A binder for this site on bacterial peptide deformylase has to satisfy a mixed surface: a partly greasy pocket, exposed backbone groups, and surrounding loops that carry both positive and negative charge. Every structure and binding effect described here is a computational prediction, not a measurement.

The target sequence: MILEVRKWPDPVLLKSAEPVTEFDSRLKHFVEDMFETMYAEKGVGLAAPQVGESKRIFVVNCSFEEDGVDGEIALINPEIVATDEEYMAEEGCLSFPGVRAKVKRYHRATIKFQDVKGKWHEIEGEELLAQAFQHELDHLNGKVFIDFLDEAQLASIRKELEALKREFKRRQPSALAR

The starting minibinder, 64 residues long: NREEDRREMFRFVRYFRRLASKYADDDEAYAAIKEEAEDVFRYFESRGLPLPDRFYRMMFHPEF

In silico complex, binder last:
């Protein structure tokens, strides 16, 4: 199932997500829906808050292989435990259509996480995968990539951010429709 | 044949990703690499092998 991608400034993007404690078929189906949504949106990563679920879950696929399904990783209750080498990475976000900026990231990131069966894993990502780990983990902590921009960068995208705010207000259901 | 052409296309995907990464901080080089990539993948598209947009985005404009 394709899930609705929430757009900034939706409040769900600004909350710290809750840990997953139940590793059941509902979790597995949700993770499948997240991958399907990520591919439909042409992303390399997607965090659960971006689809309206305040849970510590994200999915990535950063493989450049034609049949790259082996590049799929579902990360439950993730924690970055080591980083190395800073650089300025260009980022866009599925929750910020039309917005791109350079953000300071680590070239390498070691992440500890559970799979959908609750088993712990630890892997090191580099380059695009490391960037994805950091970007998606920020979503789980209620942080979005524009939180890391300086004043000049924010000024350069002000019109785009105001357009997103207007679109969010336009889409708000009325109190009577609740 | 079509299978060989698809493998060749994905060799170019990996090639341009390496170049885009190497020259990420050089705006002129980055733009030139992107323009060259567009020409290469337009060629494959003309032969019935359009590159899925996801991979084009992953090379130059990854979305998270």
């Amino acid at each position: 199932m394709i899930l609705e991608v929430r757009k900034w400034p939706d409040p769900v993007l600004l909350k710290s997500a809750e840990p997953v404690t139940e590793f059941d078929s509902r979790l597995k189906h949700f993770v499948e829906d997240m991958f399907e949504t990520m591919y439909a949106e042409k992303g390399v990563g997607l965090a659960a808050p971006q689809v309206g679920e305040s849970k510590r879950i994200f999915v990535v696929n950063c493989s450049f292989e034609e049949d790259g399904v082996d590049g799929e990783i579902a990360l439950i209750n993730p924690e970055i435990v080591a980083t190395d080498e800073e650089y300025m990475a260009e980022e866009g976000c599925l929750s910020f259509p039309g917005v791109r900026a350079k953000v300071k990231r680590y070239h390498r990131a070691t992440i500890k996480f559970q799979d959908v069966k609750g088993k712990w894993h630890e892997i090191e990502g580099e380059e695009l995968l490391a960037q994805a780990f950091q970007h998606e983990l920020d979503h789980l902590n209620g942080k979005v990539f524009i939180d890391f921009l300086d004043e000049a960068q924010l000024a350069s995208i002000r019109k785009e951010l105001e357009a997103l705010k207007r679109e969010f207000k336009r889409r708000q259901p009325s109190a009577l429709a609740r | 044949n079509r299978e060989e052409d698809r493998r060749e296309m994905f060799r170019f995907v990996r090639y341009f990703r390496r170049l885009a990464s190497k020259y990420a901080d050089d705006d002129e080089a980055y733009a030139a690499i992107k323009e060259e990539a567009e020409d290469v993948f337009r060629y494959f598209e003309s032969r019935g092998l359009p590159l899925p947009d996801r991979f084009y985005r992953m090379m130059f404009h990854p979305e998270f």

At the outset, the binder's first and third helices lie against the target's loops, and its tail ends in the pocket. Each candidate is compared with the parent sequence, the best design so far. Both chains have a Phe64, so watch which is meant.

## Candidate 1

After R6E/D27E/H61F, does the binder attach better? No, it is predicted to attach about as before, so the parent sequence stays. Binder Arg6 forms a salt bridge with target Glu66, whereas Glu6 puts like charges together. Binder Phe61 settles against target Arg100, and position 27 makes no lasting contact. The changes may offset each other, or each may matter little.

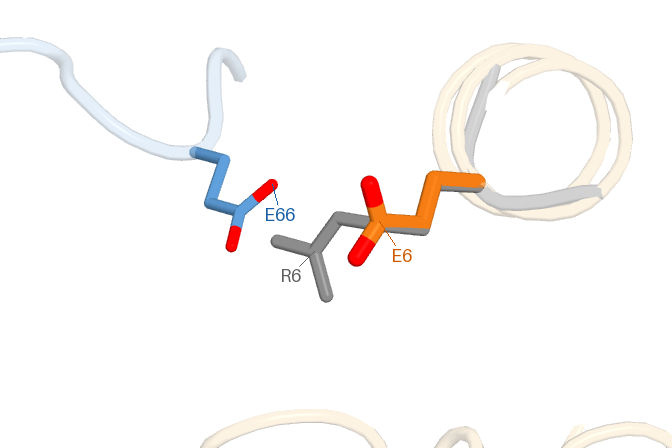
R6E near target Glu66, with the old binder laid onto the new pose; old side chains are gray, new ones orange and target residues blue. Throughout, dashed lines are the polar contacts of just the one model drawn; some don't hold up in repeat predictions, and the text doesn't count them.

## Candidate 2

Does R6K/F55K/E63Q improve recognition of the target? Yes, predicted recognition improves greatly, and this becomes the parent sequence. In the binder's third helix, Phe55 rests on target Phe64. Its replacement, Lys55, hydrogen-bonds to the backbone of target Ser63 and Glu65 and pairs with Asp67, which binder Arg54 now also reaches. Positive charge plausibly suits this acidic loop, though no substitution is isolated. Binder Lys6 keeps the bridge to target Glu66, while Gln63 trades a salt bridge with target Arg100 for a hydrogen bond.

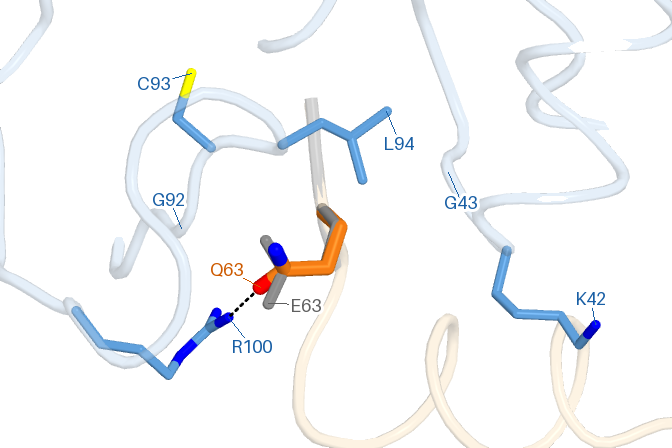
E63Q among target Lys42, Gly43, Gly92, Cys93, Leu94 and Arg100.

## Candidate 3

What happens to binding with K55P/P62K? Predicted binding gets much weaker. Binder Pro55 loses lysine's hydrogen bonds and salt bridge and, lacking a backbone NH, may disturb its helix. Binder Lys62 adds hydrogen bonds to target Gly92 and Gln131, but these do not rescue the candidate.

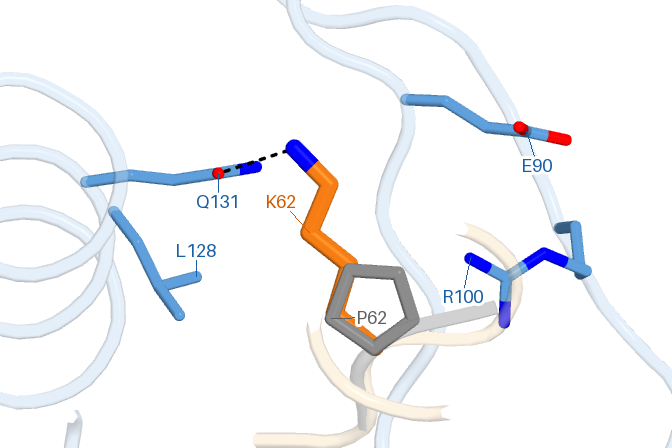
P62K beside target Glu90, Arg100, Leu128 and Gln131.

## Candidate 4

Judge F10P/R14Y/M58E: does binding drop? Yes, it is predicted to drop sharply. Binder Met58 covers target Val44, Cys62 and Phe64, a nonpolar patch that Glu58 abandons for target Lys42. Binder Pro10 reaches less of the acidic loop than phenylalanine, and Tyr14 gives up the salt bridge to target Glu65. Lost packing and a proline in the first helix could both contribute.

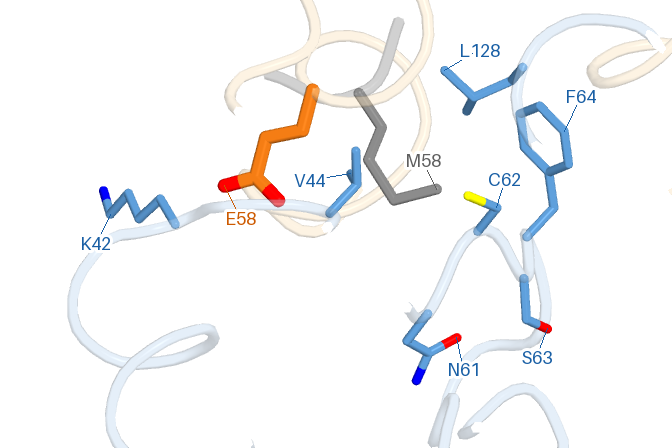
M58E near target Lys42, Val44, Cys62 and Phe64.

## Candidate 5

Any binding benefit from K6F/R18K/D25A? None; it is a large predicted liability. Binder Phe6 and Ala25 cannot keep the salt bridges to target Glu66 and Lys102, respectively, and Lys18 only grazes target Glu127. Binder Arg54 and Lys55 also lose their bridges to target Asp67, so the cost may extend beyond the substituted positions.

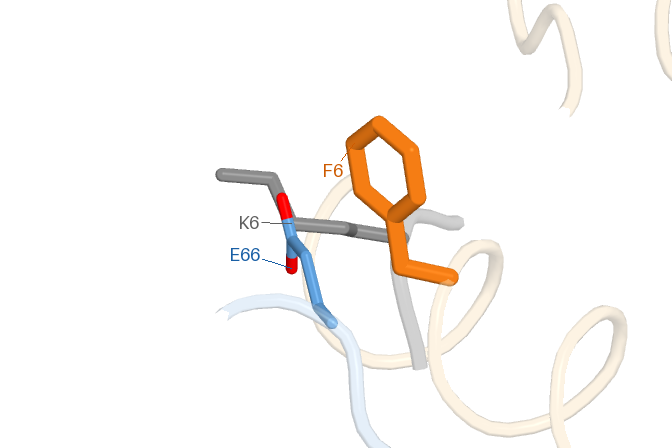
K6F beside target Glu66.

## Candidate 6

Is attachment better after F10W/K55E/R57K? No, modelled attachment is far poorer. Binder Trp10 touches the same residues as phenylalanine, while Lys57 scarcely reaches target Lys42. Binder Glu55 loses its hold on the acidic loop, probably through repulsion, and Arg54 no longer pairs with target Asp67.

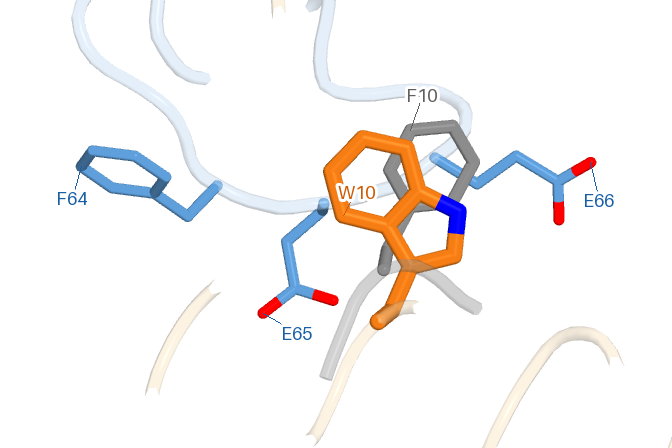
F10W against target Phe64, Glu65 and Glu66.

## Candidate 7

Does R54S/R57W confer improved recognition? No, computed recognition worsens greatly. Binder Arg54 lies along target Tyr39 and Lys42, hydrogen-bonds to the backbone of Gly43 and Asn61, and pairs with Asp67. Serine keeps none of this, presumably being too short and uncharged. Binder Trp57, despite its bulk, loses arginine's contact with target Lys42.

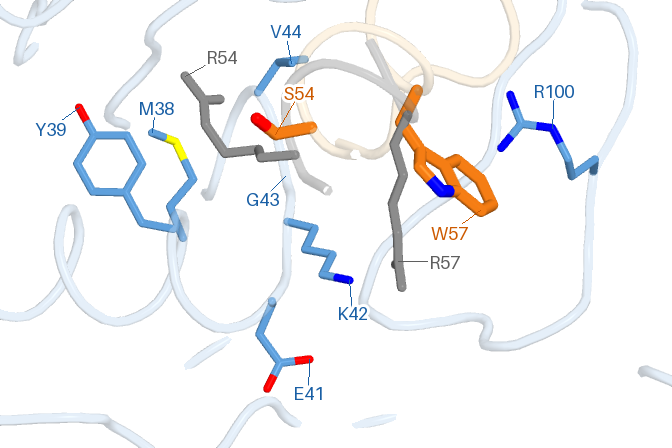
R54S/R57W near target Tyr39, Lys42, Gly43 and Arg100.

## Candidate 8

What happens if we go with D53E/K55F/H61E? Predicted binding gets weaker. Binder Glu53 and Glu61 move against target Lys42 and Arg100, respectively. Binder Phe55, however, merely rests on target Phe64 and Glu65, and both salt bridges to target Asp67 disappear. Aromatic packing seems a poor exchange for lysine's polar bonds.

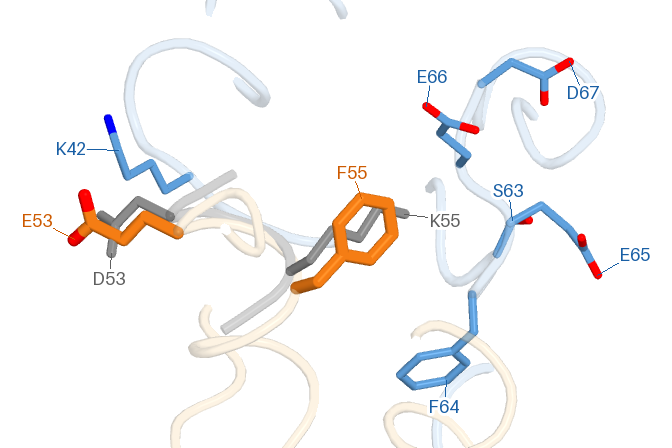
K55F and D53E with target Lys42 and the Ser63 to Asp67 loop.

## Candidate 9

Consider R14A/P62Y/Q63M: does binding drop? Yes, steeply in the prediction. Alanine removes the binder charge that pairs with target Glu65, methionine removes the amide that bonds to target Arg100, and tyrosine replaces the tail's rigid proline. The modelled placement is too uncertain for new contacts to explain the result.

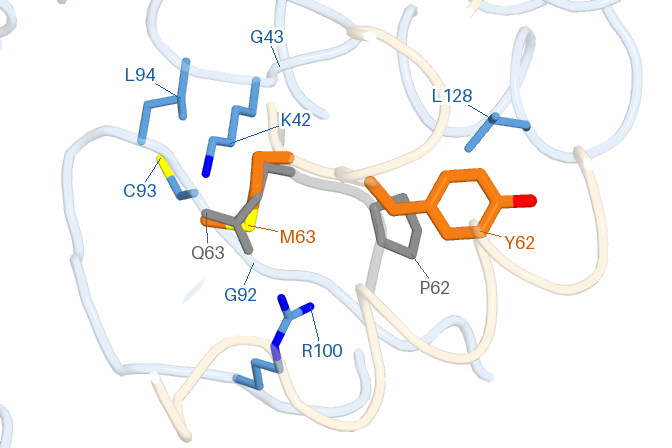
Q63M and P62Y with target Gly92, Leu94, Arg100 and Leu128.

## Candidate 10

Any benefit from Y30F/H61E? Yes, a predicted benefit, and this becomes the parent sequence. Binder position 30 has no lasting target contact before or after, and Glu61, like histidine, only brushes target Arg100. Elsewhere, binder Met58 gains target Leu128, and binder Arg14 loses its bridge to target Glu65. A negative charge near arginine may help, but the contacts do not clearly explain the gain.

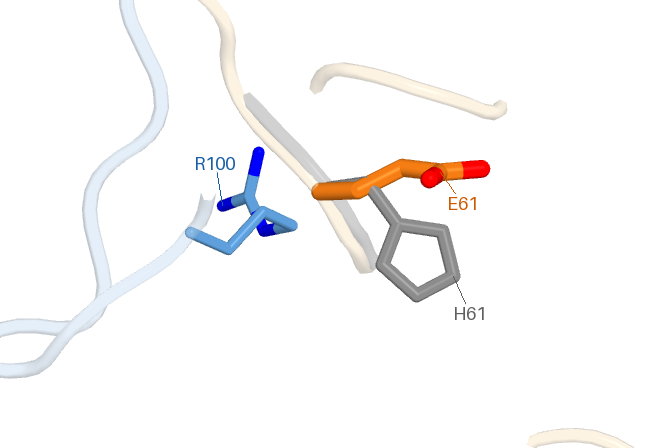
H61E beside target Arg100.

## Candidate 11

After E8L/L51N, does the binder attach better? No, it is predicted to attach far less well. Neither position steadily touches the target, yet binder Arg14 slips off target Phe64 and binder Asp25 loses its bridge to target Lys102. An indirect effect on the binder's shape is possible.

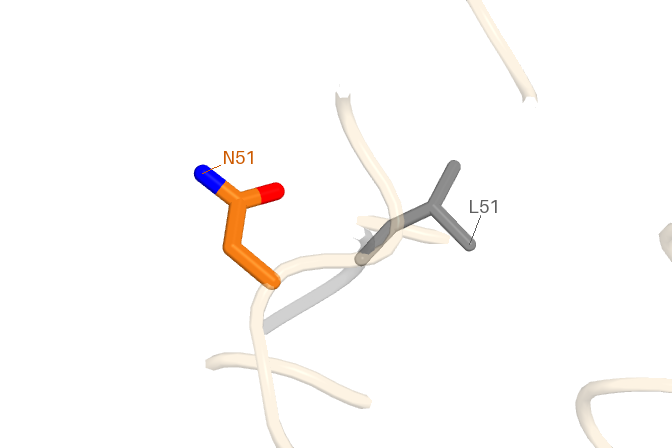
L51N, with the old binder laid onto the new pose and no target residue close enough to draw.

## Candidate 12

Does R54A/E61R/Q63H improve recognition? No, predicted recognition is much worse. Binder Ala54 loses arginine's whole network, and neighbouring Lys55 lets go of target Asp67. Binder Arg61 brings positive charge against target Arg100, while His63 loses glutamine's hydrogen bond to it. Any of the three could contribute.

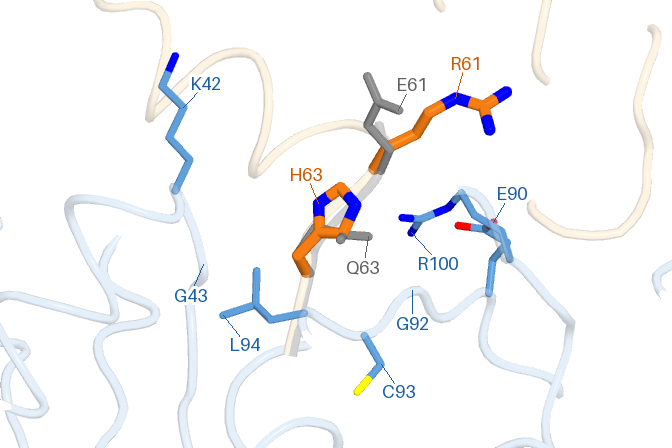
Q63H and E61R near target Gly92, Leu94 and Arg100.

## Candidate 13

What does E8L/S21R do to binding? Nothing really; the prediction is roughly unchanged. Unlike serine, binder Arg21 reaches target Glu127, forming a salt bridge as binder Arg17 also does. Binder Arg14 regains target Glu65, but it and Met58 lose some packing. Binder Leu8 again makes no lasting contact, and its tolerance here suggests that L51N drives the loss in candidate 11.

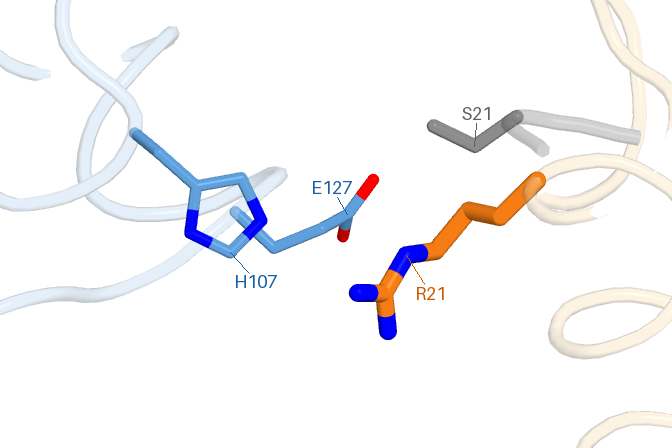
S21R near target His107 and Glu127.

## Candidate 14

Judge S21R/I33L/M59I: does binding drop? No, predicted binding holds steady. Binder Arg21 again pairs with target Glu127, with the same gains and losses elsewhere. Binder Leu33 stays out of the interface, and Ile59 just skims target Phe64. The added salt bridges may only repay the cost of shedding water and losing packing.

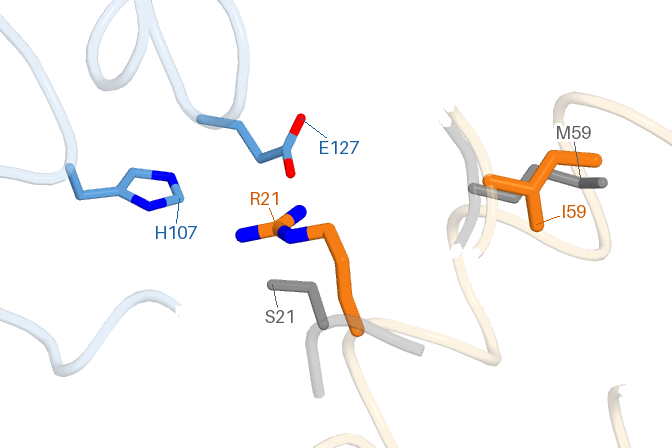
S21R and M59I, with target His107 and Glu127.

## Candidate 15

Is there a benefit from E61K/P62Y? None; the pair is a major predicted liability. Binder Tyr62 touches more than proline does, adding target Val44, Glu90 and Gln131. But binder Gln63 loses its hydrogen bond to target Arg100, and binder Met58 leaves target Leu128. Proline may hold the tail in a useful shape, and binder Lys61 may be unwelcome near the target's arginine.

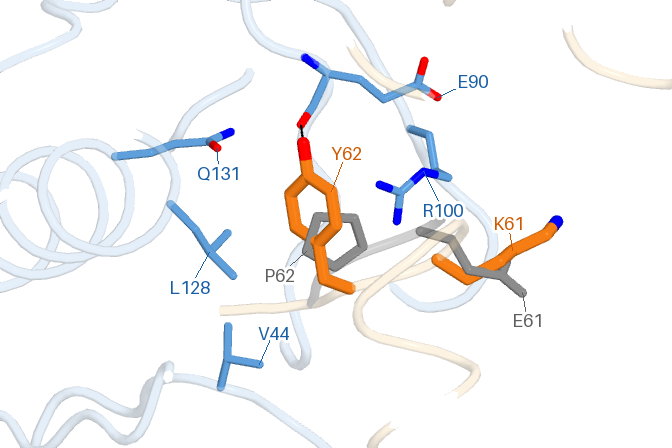
P62Y and E61K among target Val44, Glu90, Arg100, Leu128 and Gln131.

## Candidate 16

Does the binder attach better with K6E/R14Y/R57Y? No, it is expected to attach less well. Both tyrosines preserve the arginines' packing, though not their charge. Binder Glu6 faces like-charged target Glu66, and binder Gln63 loses its bond to target Arg100. Since candidate 1 tolerates Glu6, repulsion alone is an uncertain explanation.

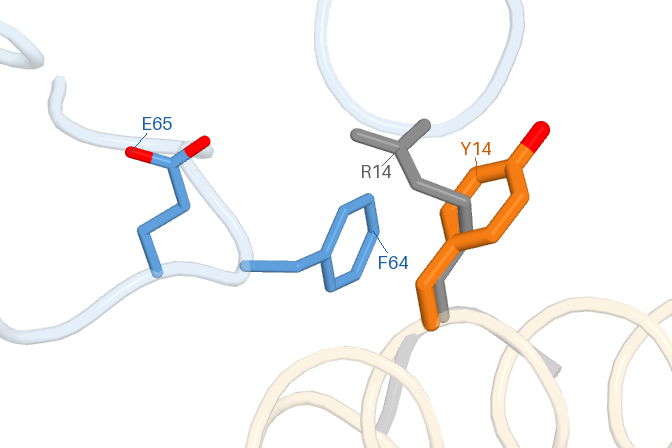
R14Y beside target Phe64 and Glu65.

## Candidate 17

Does K6R/E45A/K55F confer better recognition? No, modelled recognition worsens greatly. Binder Arg6 touches target Glu66 without a salt bridge, and position 45 remains outside the interface. Binder Phe55 again exchanges polar bonds for packing on target Phe64, and both bridges to target Asp67 go. The echo of candidate 8 makes losing Lys55 the likeliest cause.

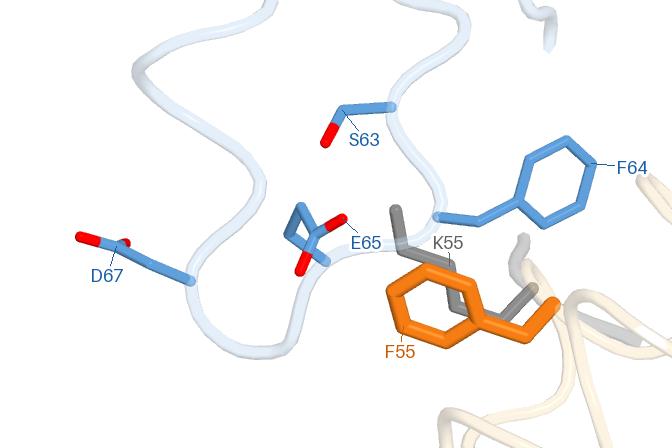
K55F beside target Ser63, Phe64, Glu65 and Asp67.

## Candidate 18

What happens with D53E/M59I? Predicted binding is roughly unchanged, so the parent sequence stays. The binder's longer Glu53 leans on target Lys42, which aspartate hardly reaches, and Ile59 grazes target Phe64. Binder Arg14 trades packing for a salt bridge, and Met58 leaves target Leu128, apparently with little net effect.

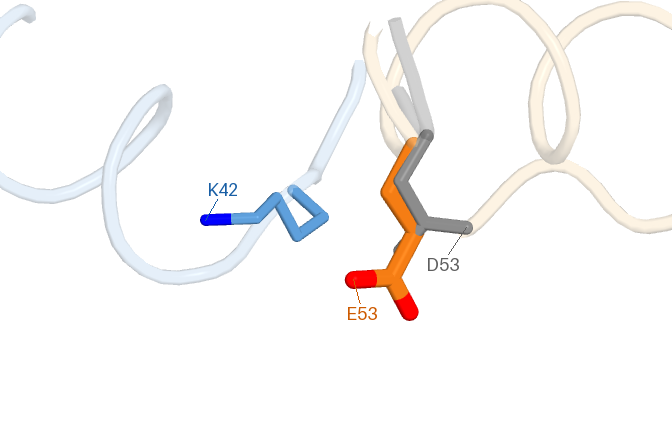
D53E beside target Lys42.

## What this target wants

The best design is candidate 10, which carries R6K/Y30F/F55K/H61E/E63Q and is predicted to bind far better than the start: NREEDKREMFRFVRYFRRLASKYADDDEAFAAIKEEAEDVFRYFESRGLPLPDRKYRMMFEPQF

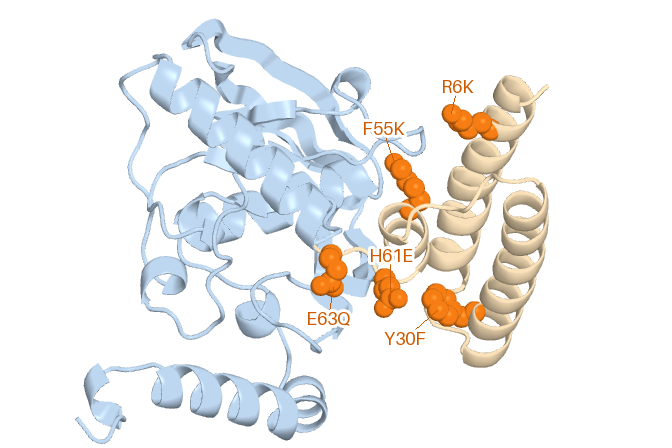
The final complex, with the target pale blue, the binder pale orange and side chains that differ from the start as orange spheres.

The predictions favor long, positive side chains at binder positions 54 and 55, where arginine and lysine bond to the target's backbone and share its Asp67. They also favor keeping nonpolar Met58 and Phe10 against target Phe64. In the binder's tail, the preferred combination is acidic Glu61, rigid Pro62 and a Gln63 that hydrogen-bonds to target Arg100. The binder's own Phe64, never varied, occupies the pocket lined by target Val44, Leu128 and His135.

The predictions disfavor candidates that shorten binder position 54, remove the positive charge at 55, put an acid at 58 or a base at 61, place proline in a helix, or replace Pro62 or Leu51. Extra salt bridges to target Glu127 bring no clear gain. Because the substitutions come in groups, these preferences for individual positions remain inferences.